# Mutating a nanobody against YabP

The target is the Lachnospiraceae sporulation protein YabP: MAEDFKKRGISHNISIENRNKIMITGVTDVLSFDEEGVIANTEMGILIIKGSDMHVGKLNVDDGSLSIEGEVFSLEYTDSDSSQRSRNSFLGRIFR

The starting nanobody, numbered sequentially like the target, is: DVQLVESGGGLVQPGGSLRLSCAASGRTSSIGLTGWFRQAPGKAREFVVAIEREGSTLDAVSLEGRFTISRDNAKNTVYLQINSLRPEDTAVYYCASALAGRLVAIGDSDSWDYWGQGTLVTVSS

Predicted complex (target, then binder):
């Protein structure tokens, strides 16, 4: 059995393959998702992923992993937990 | 001011299939996210699957693709197709929705805005 103290890579890590497959560990929940992006709550803060054709996500509740398929444009972290609802469509925020 | 009504539950044999329906009424244009949770006896509600307004989905990976969500916008109805049913799938299945423009902790049942009363699925052992 793996020791819990050896889970550094499980805490929070991002793997991006060919800019169209994303695997993220250390995810505590998903806050928003659609074809243009994903907002995830992670051990290291709120992660915002922007892209296109993001159709299917899978959340593994056992290890806090999230997989997403779609074209990736950008990844950003924010510590703001008071994300305001915006008139902008996806992600609705000051980041554009 | 959204009402959700589930239907389609019942008694099935292992290996069988069911399709659950969630009909929405009221201010349905304000809904940004619809999903399914389930609660087995003595357990907490657990996330199953969600579909957002544009059709993207998020699945609980532990269900191994046996659960498929779909939507009929003309009927304001979301479906959950459950295949290859197992005795451990016995639970009350709940439809839930969340308002557009809000961040919702999708795996946290307390974050969702509206709930149906649930429909019981029993898989005989």
């Amino acid at each position: 059995m793996a020791e819990d103290f050896k889970k550094r890579g499980i805490s929070h890590n991002i793997s991006i393959e060919n800019r169209n497959k994303i695997m993220i560990t250390g995810v505590t929940d998903v806050l928003s998702f659609d074809e243009e992006g994903v907002i995830a709550n992670t051990e290291m803060g709120i992660l915002i992923i922007k892209g296109s054709d993001m159709h299917v996500g899978k959340l593994n509740v056992d290890d806090g992993s999230l997989s997403i398929e779609g074209e990736v444009f950008s990844l950003e972290y924010t510590d703001s937990d008071s994300s305001q609802r915006s008139r902008n469509s996806f992600l609705g925020r000051i980041f554009r | 001011d959204v009402q959700l009504v589930e239907s389609g539950g019942g008694l099935v044999q292992p290996g069988g299939s069911l399709r659950l329906s969630c009909a929405a009424s009221g201010r349905t244009s304000s809904i940004g996210l619809t999903g399914w949770f389930r609660q087995a006896p003595g357990k907490a509600r657990e996330f199953v699957v969600a579909i957002e307004r544009e059709g993207s989905t998020l699945d609980a990976v532990s269900l191994e693709g046996r659960f498929t969500i779909s939507r009929d916008n003309a009927k304001n109805t979301v479906y959950l197709q459950i295949n290859s049913l197992r005795p451990e799938d016995t639970a009350v299945y709940y439809c839930a929705s969340a308002l557009a423009g809000r961040l919702v902790a999708i795996g946290d049942s307390d974050s969702w805005d509206y709930w149906g009363q649930g429909t019981l699925v029993t898989v005989s052992s």

All structures and mutation effects here are inferred from computed predictions, not measured.

## E54S and A105P

With E54S and A105P, would the binder hold the target more firmly? Yes, more firmly, the prediction says.

In CDR2, Glu54 only grazes the target's Glu35, whereas Ser54 rests against it. In CDR3, Pro105 settles onto the target's Leu31, which alanine hardly reaches. Shedding a negative charge near Glu35 and stiffening a loop could each help. The binder's Asp108 loses a hydrogen bond, but this mutant becomes the incumbent, the design to beat.

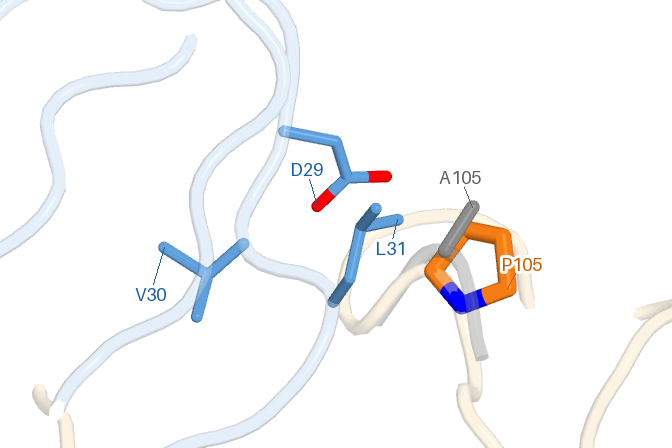
A105P beside target Asp29, Val30 and Leu31, with the old side chain gray, the new one orange and the target's residues blue. These views use one predicted model apiece and draw its polar contacts as dashes; the description keeps to bonds found in a majority of the models.

## L58R and D59Y

What do L58R and D59Y do to target engagement? Probably weaken it greatly.

In the incumbent's CDR2, Leu58 lies against the target's Val30, Phe33 and Leu59, while Asp59 pairs its backbone with target Gly57 and Leu59. The mutant cannot be placed reliably. A charged arginine on that greasy patch is a plausible cause, though the mutations are not separated.

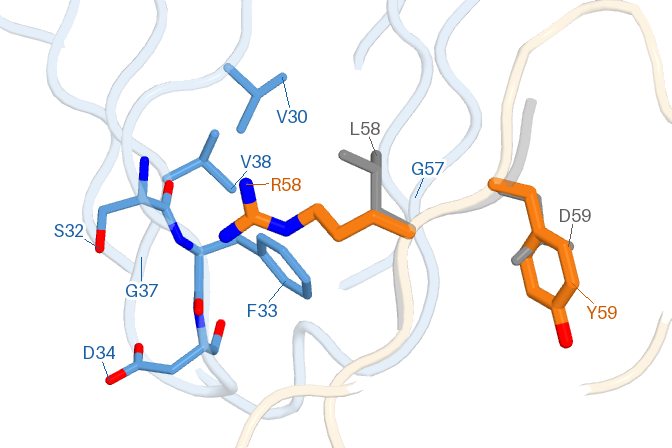
L58R and D59Y, laid onto the earlier design's pose, near target Val30, Phe33 and Gly57.

## S54N and P105A

Would you regret ordering S54N with P105A? Probably, since predicted binding gets far worse.

The incumbent's Ser54 touches target Glu35 and its Pro105 touches Leu31, but the mutant has no trustworthy pose to compare. Ala105 merely restores the starting residue, which casts some suspicion on Asn54 without proving it responsible.

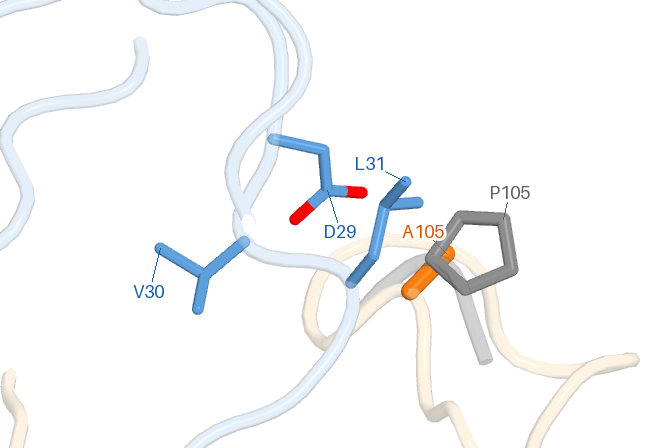
P105A beside target Asp29, Val30 and Leu31.

## V104M and I106Y

Would V104M and I106Y tighten the grip? No, the modelled grip loosens.

Both CDR3 positions keep their backbone hydrogen bonds to the target's Asp29–Leu31 strand. However, Ile106 presses on target Val30 and Phe33, while Tyr106 spreads over Val30, Leu31 and Ser32 and hydrogen-bonds to Phe33's backbone. The binder's Leu33 and Leu58 also lose Phe33, suggesting that the nonpolar cluster around this ring is disrupted.

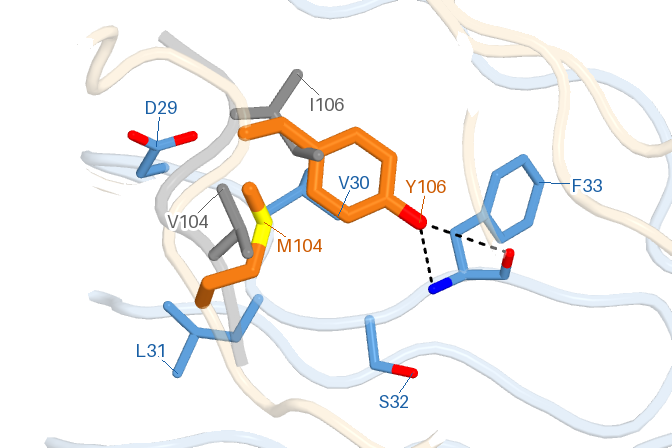
I106Y and V104M along the target strand from Asp29 to Phe33.

## E52F

What follows for engagement from E52F alone? Probably a much weaker interaction.

Glu52 in CDR2 lies against the target's Phe33 and uncomfortably near the like charge of Asp34. Phenylalanine removes that charge and might seem a natural partner for Phe33, yet no dependable pose emerges. The contacts leave the reason unexplained.

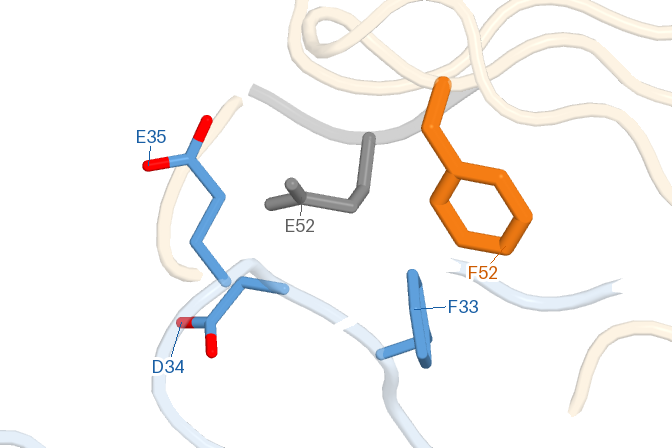
E52F near target Phe33, Asp34 and Glu35.

## L33I and G107T

Is L33I with G107T an order you would regret? No, predicted binding improves.

In CDR1, Ile33 meets the target's Phe33 just as leucine does. In CDR3, Gly107 offers only a backbone hydrogen bond to target Asp29. Threonine keeps it, adds a side-chain hydrogen bond, and nestles against the target's Asp29 and Val61. Its hydroxyl and methyl seem suited to this mixed surface, although Ile33 may share the credit. Both mutations enter the incumbent.

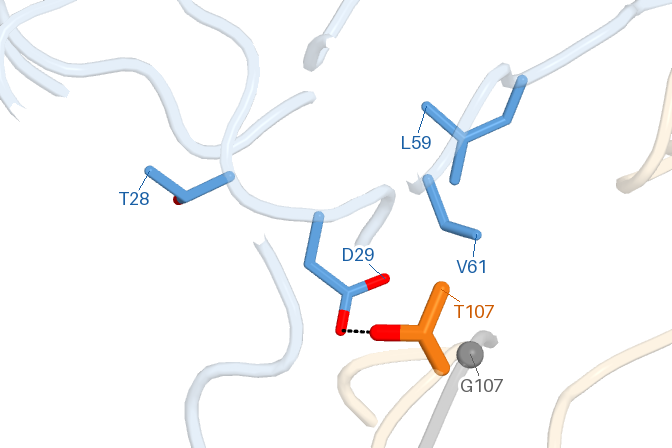
G107T among target Thr28, Asp29, Leu59 and Val61.

## I33L and R102V

Would the binder hold on better with I33L and R102V? No, it is expected to hold less firmly.

Leu33 still touches target Phe33. In CDR3, Arg102 has no lasting contact, whereas Val102 reaches the target's Arg85 and Arg87, and the binder's Asp113 gains a salt bridge to Arg85. Meanwhile, the binder's Ser56 loses its hydrogen bonds to the backbone of target Glu35 and Met54, which may outweigh those gains.

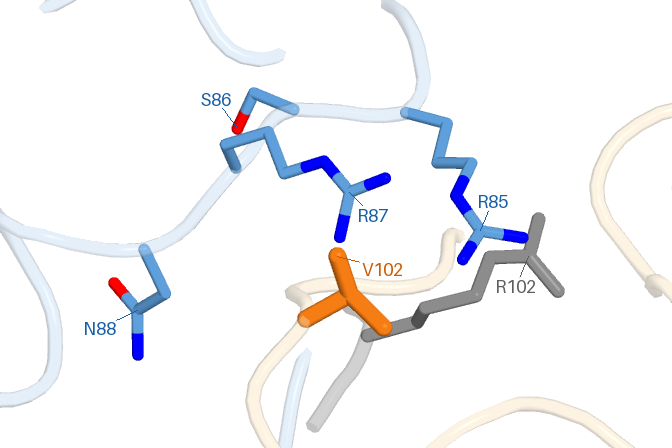
R102V near target Arg85, Ser86, Arg87 and Asn88.

## E52S

How does E52S affect engagement? It probably strengthens it.

Serine keeps glutamate's contacts with target Phe33 and Asp34, but replaces the like-charge encounter with a hydrogen bond to Asp34. The binder's Ser54 now bonds to Asp34 too, and its Ala50 reaches Phe33. This lone mutation earns the credit, apparently because a small hydroxyl suits the acidic neighbor. Charge removal is not enough, as Phe52 shows. Ser52 joins the incumbent.

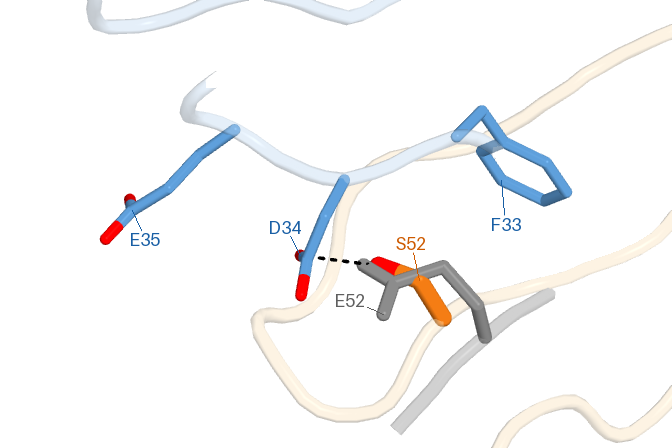
E52S beside target Phe33, Asp34 and Glu35.

## D59H and L103M

Would ordering D59H with L103M be cause for regret? Not really, as predicted binding is about unchanged.

His59 preserves the backbone pairing with target Gly57 and Leu59, which needs no particular side chain. In CDR3, Leu103 touches target Leu31 and Leu91, and methionine extends this to Ile39 and Arg87. The wider reach brings no clear gain, so the incumbent stays.

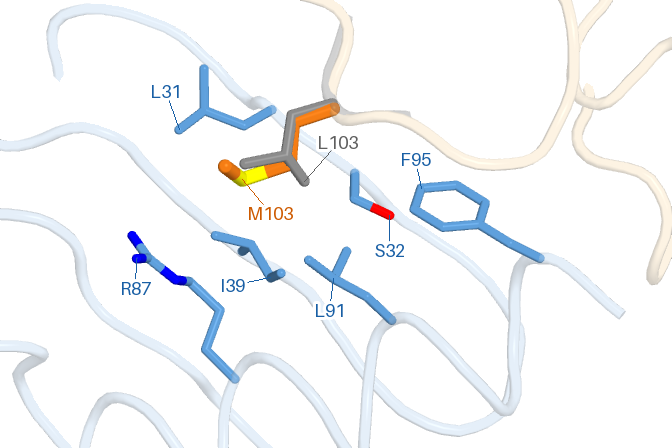
L103M among target Leu31, Ile39, Arg87 and Leu91.

## S56R and D108N

Would S56R and D108N give a firmer hold? No, the computed hold is less firm.

Ser56 in CDR2 sits against target Phe33, Asp34 and His55, bonding to the backbone of Glu35 and Met54. Arginine trades the Glu35 backbone bond for salt bridges to target Glu35 and Asp53, but the binder's Ser54 loses two hydrogen bonds. Position 108 only skims target Asp29 either way. Disturbing the serine network may cost more than the salt bridges return.

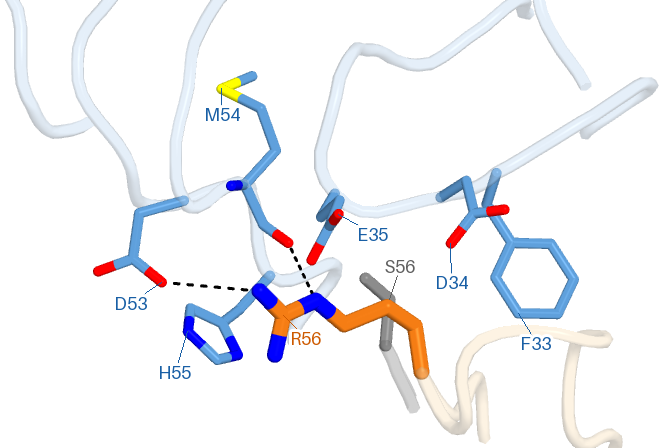
S56R near target Asp34, Glu35, Asp53 and Met54.

## S56Y and V104A

What should you expect for engagement from S56Y and V104A? Probably weaker engagement.

Ala104 keeps valine's backbone bond to target Leu31. Tyr56 adds contact with target Val38, Met54 and Val56, but gives up both of serine's hydrogen bonds, and the binder's Ser54 loses one to Asp34. Extra surface seems a poor substitute for those bonds, though Ala104 may contribute.

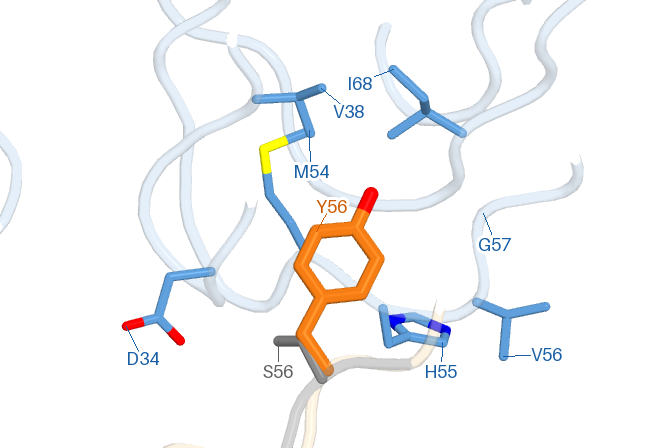
S56Y among target Asp34, Val38, Met54 and Val56.

## T57V and T107Y

Might you regret ordering T57V with T107Y? Very likely, for modelled binding is far worse.

Thr57 in CDR2 pairs its backbone with target Val56 and Gly57, while valine only brushes them. Tyr107 reaches target Leu59 and bonds to its backbone, but lacks threonine's side-chain bond to Asp29. Both loops thus lose anchoring bonds, and either mutation could drive the drop.

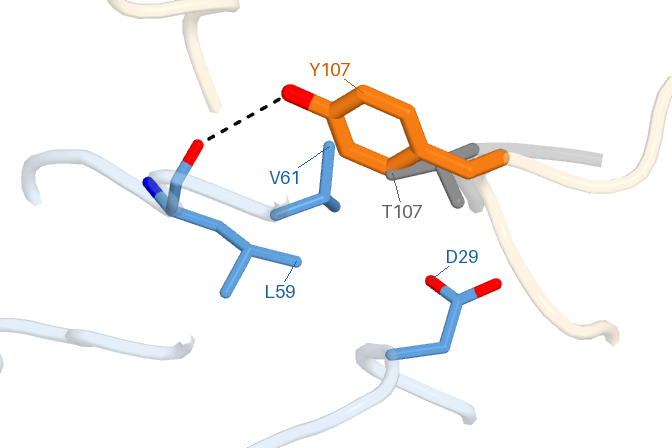
T107Y beside target Asp29, Leu59 and Val61.

## L58M and G101F

With L58M and G101F, would the binder cling more tightly? No, about as tightly as before, by prediction.

Met58 keeps leucine's contacts with target Val30, Phe33 and Gly57 and adds Lys58, Leu59 and Leu66, although the binder's Ile106 loses Phe33. In CDR3, Gly101 makes no steady contact and Phe101 scarcely meets target Phe95. The patch appears to accept another flexible nonpolar side chain. The incumbent remains.

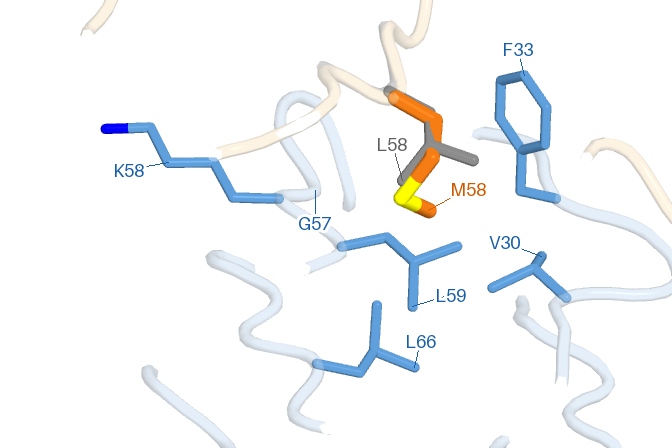
L58M among target Val30, Phe33, Leu59 and Leu66.

## S56W and L103Q

What is the consequence of S56W and L103Q for engagement? It probably weakens.

Trp56 reaches widely, including target Val38, Val56 and Ile68, and bonds to Val56's backbone, but forfeits serine's bonds to Glu35 and Met54. Gln103 keeps leucine's contacts and adds target Ile39, placing a polar amide among nonpolar residues. Either change could be costly.

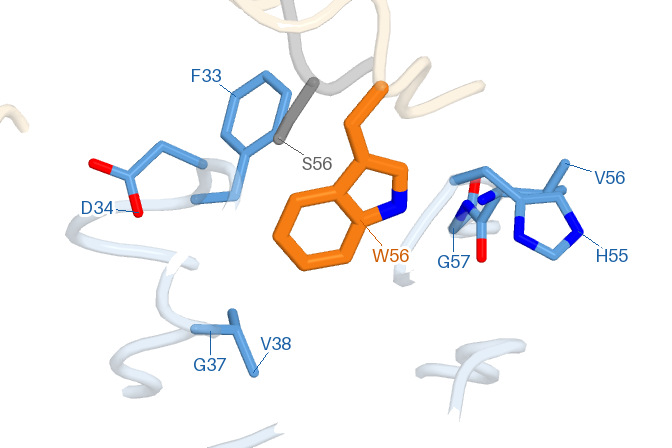
S56W near target Phe33, Asp34, Val38 and Val56.

## S52Y and D59Y

Would you be sorry to have ordered S52Y and D59Y? Not really, since expected binding hardly changes.

Tyr52 keeps target Phe33 but loses serine's bond to Asp34, while the binder's Thr57 gains bonds to target His55, perhaps compensating. Tyr59 maintains the backbone pairing, which points toward Arg58 as the trouble in L58R with D59Y. Why tyrosine is tolerated at 52 here, when phenylalanine is not in an earlier background, is unclear. The incumbent stands.

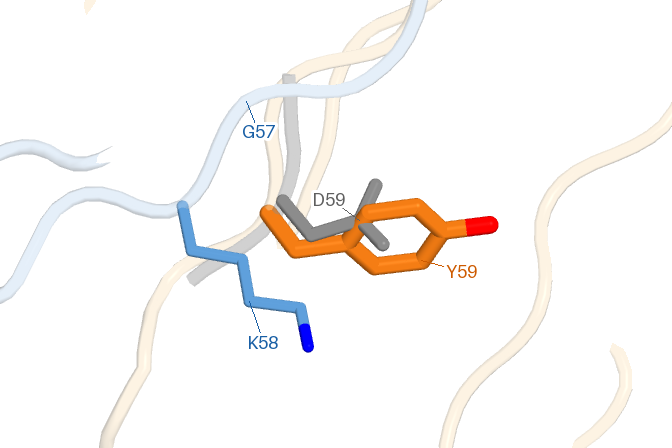
D59Y beside target Gly57 and Lys58.

## S56W and P105H

Would S56W paired with P105H secure the target more firmly? No, less firmly in the model.

His105 touches target Leu31 as proline does, though without restraining the loop. Trp56 again covers target Val38, Val56 and Ile68 at the expense of serine's hydrogen bonds. Two setbacks with different partners implicate tryptophan without isolating it.

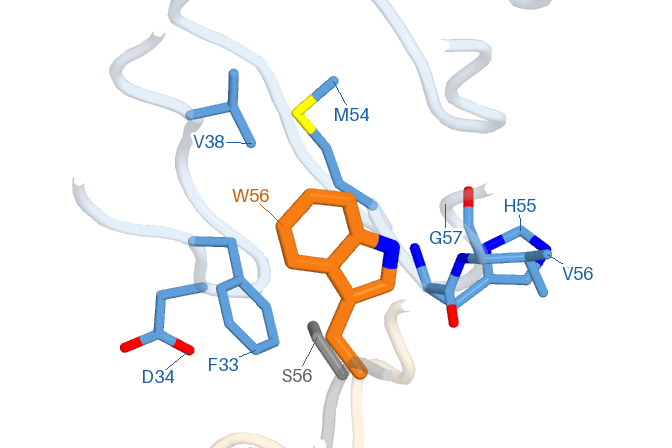
S56W among target Phe33, Val38, Met54 and Val56.

## S56E

What does S56E alone mean for engagement? Probably a large loss.

Glutamate gains a hydrogen bond to target His55, but drops serine's two bonds to the target backbone and brings a negative charge near Glu35. The binder's Ile33 also loses Phe33, and its Ser54 and Thr57 each lose a backbone bond. Repulsion plausibly compounds the disruption seen with other replacements here.

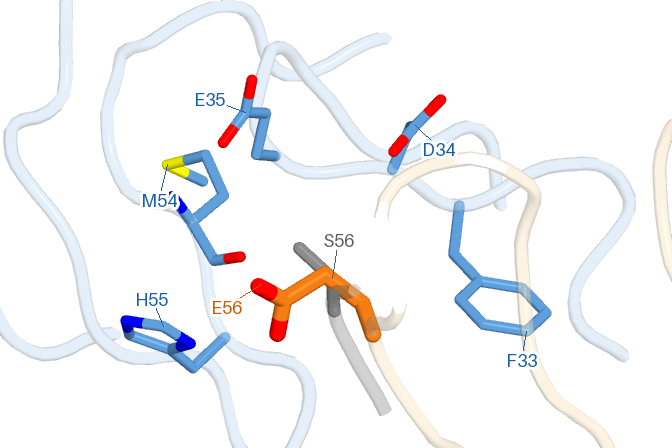
S56E near target Asp34, Glu35, Met54 and His55.

## What YabP wants from a binder

The best design carries L33I, E52S, E54S, A105P and G107T. It has a confidently modelled interface and is predicted to bind far better than the start.

Its sequence is: DVQLVESGGGLVQPGGSLRLSCAASGRTSSIGITGWFRQAPGKAREFVVAISRSGSTLDAVSLEGRFTISRDNAKNTVYLQINSLRPEDTAVYYCASALAGRLVPITDSDSWDYWGQGTLVTVSS

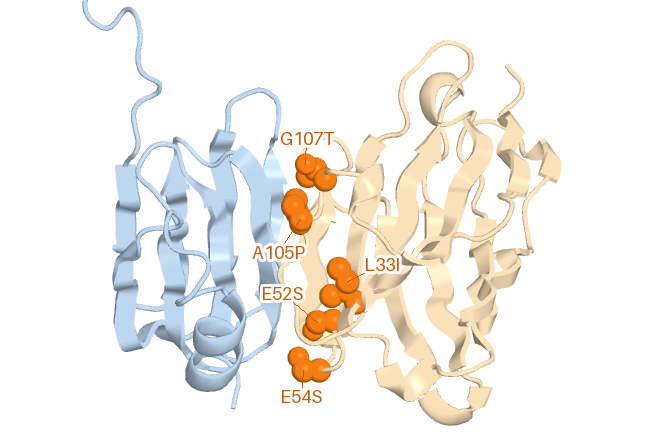
The final complex, with the target pale blue, the binder pale orange and side chains that differ from the start as orange spheres.

The predictions favor a binder that pairs its backbone with two target strands. Binder positions 57, 59 and 61 follow target Val56–Leu59, while 104, 106 and 107 follow Asp29–Leu31. Position 59 appears permissive, accepting aspartate, histidine or tyrosine.

They also favor nonpolar side chains around the target's Val30, Leu31 and Phe33: isoleucine at binder positions 33 and 106, leucine or methionine at 58 and 103, and proline at 105. Small hydroxyl-bearing residues suit the acidic spots, with serines at 52, 54 and 56 facing target Asp34 and Glu35, and Thr107 facing Asp29.

The predictions argue against negative charge near Asp34 and Glu35, and against larger residues at 56, where every replacement tried belongs to a poorer mutant. Arginine at 58 and tyrosine at 106 or 107 are also suspect, though none is tested alone. On this target, touching more residues seldom pays when it disturbs the hydrogen bonds already in place.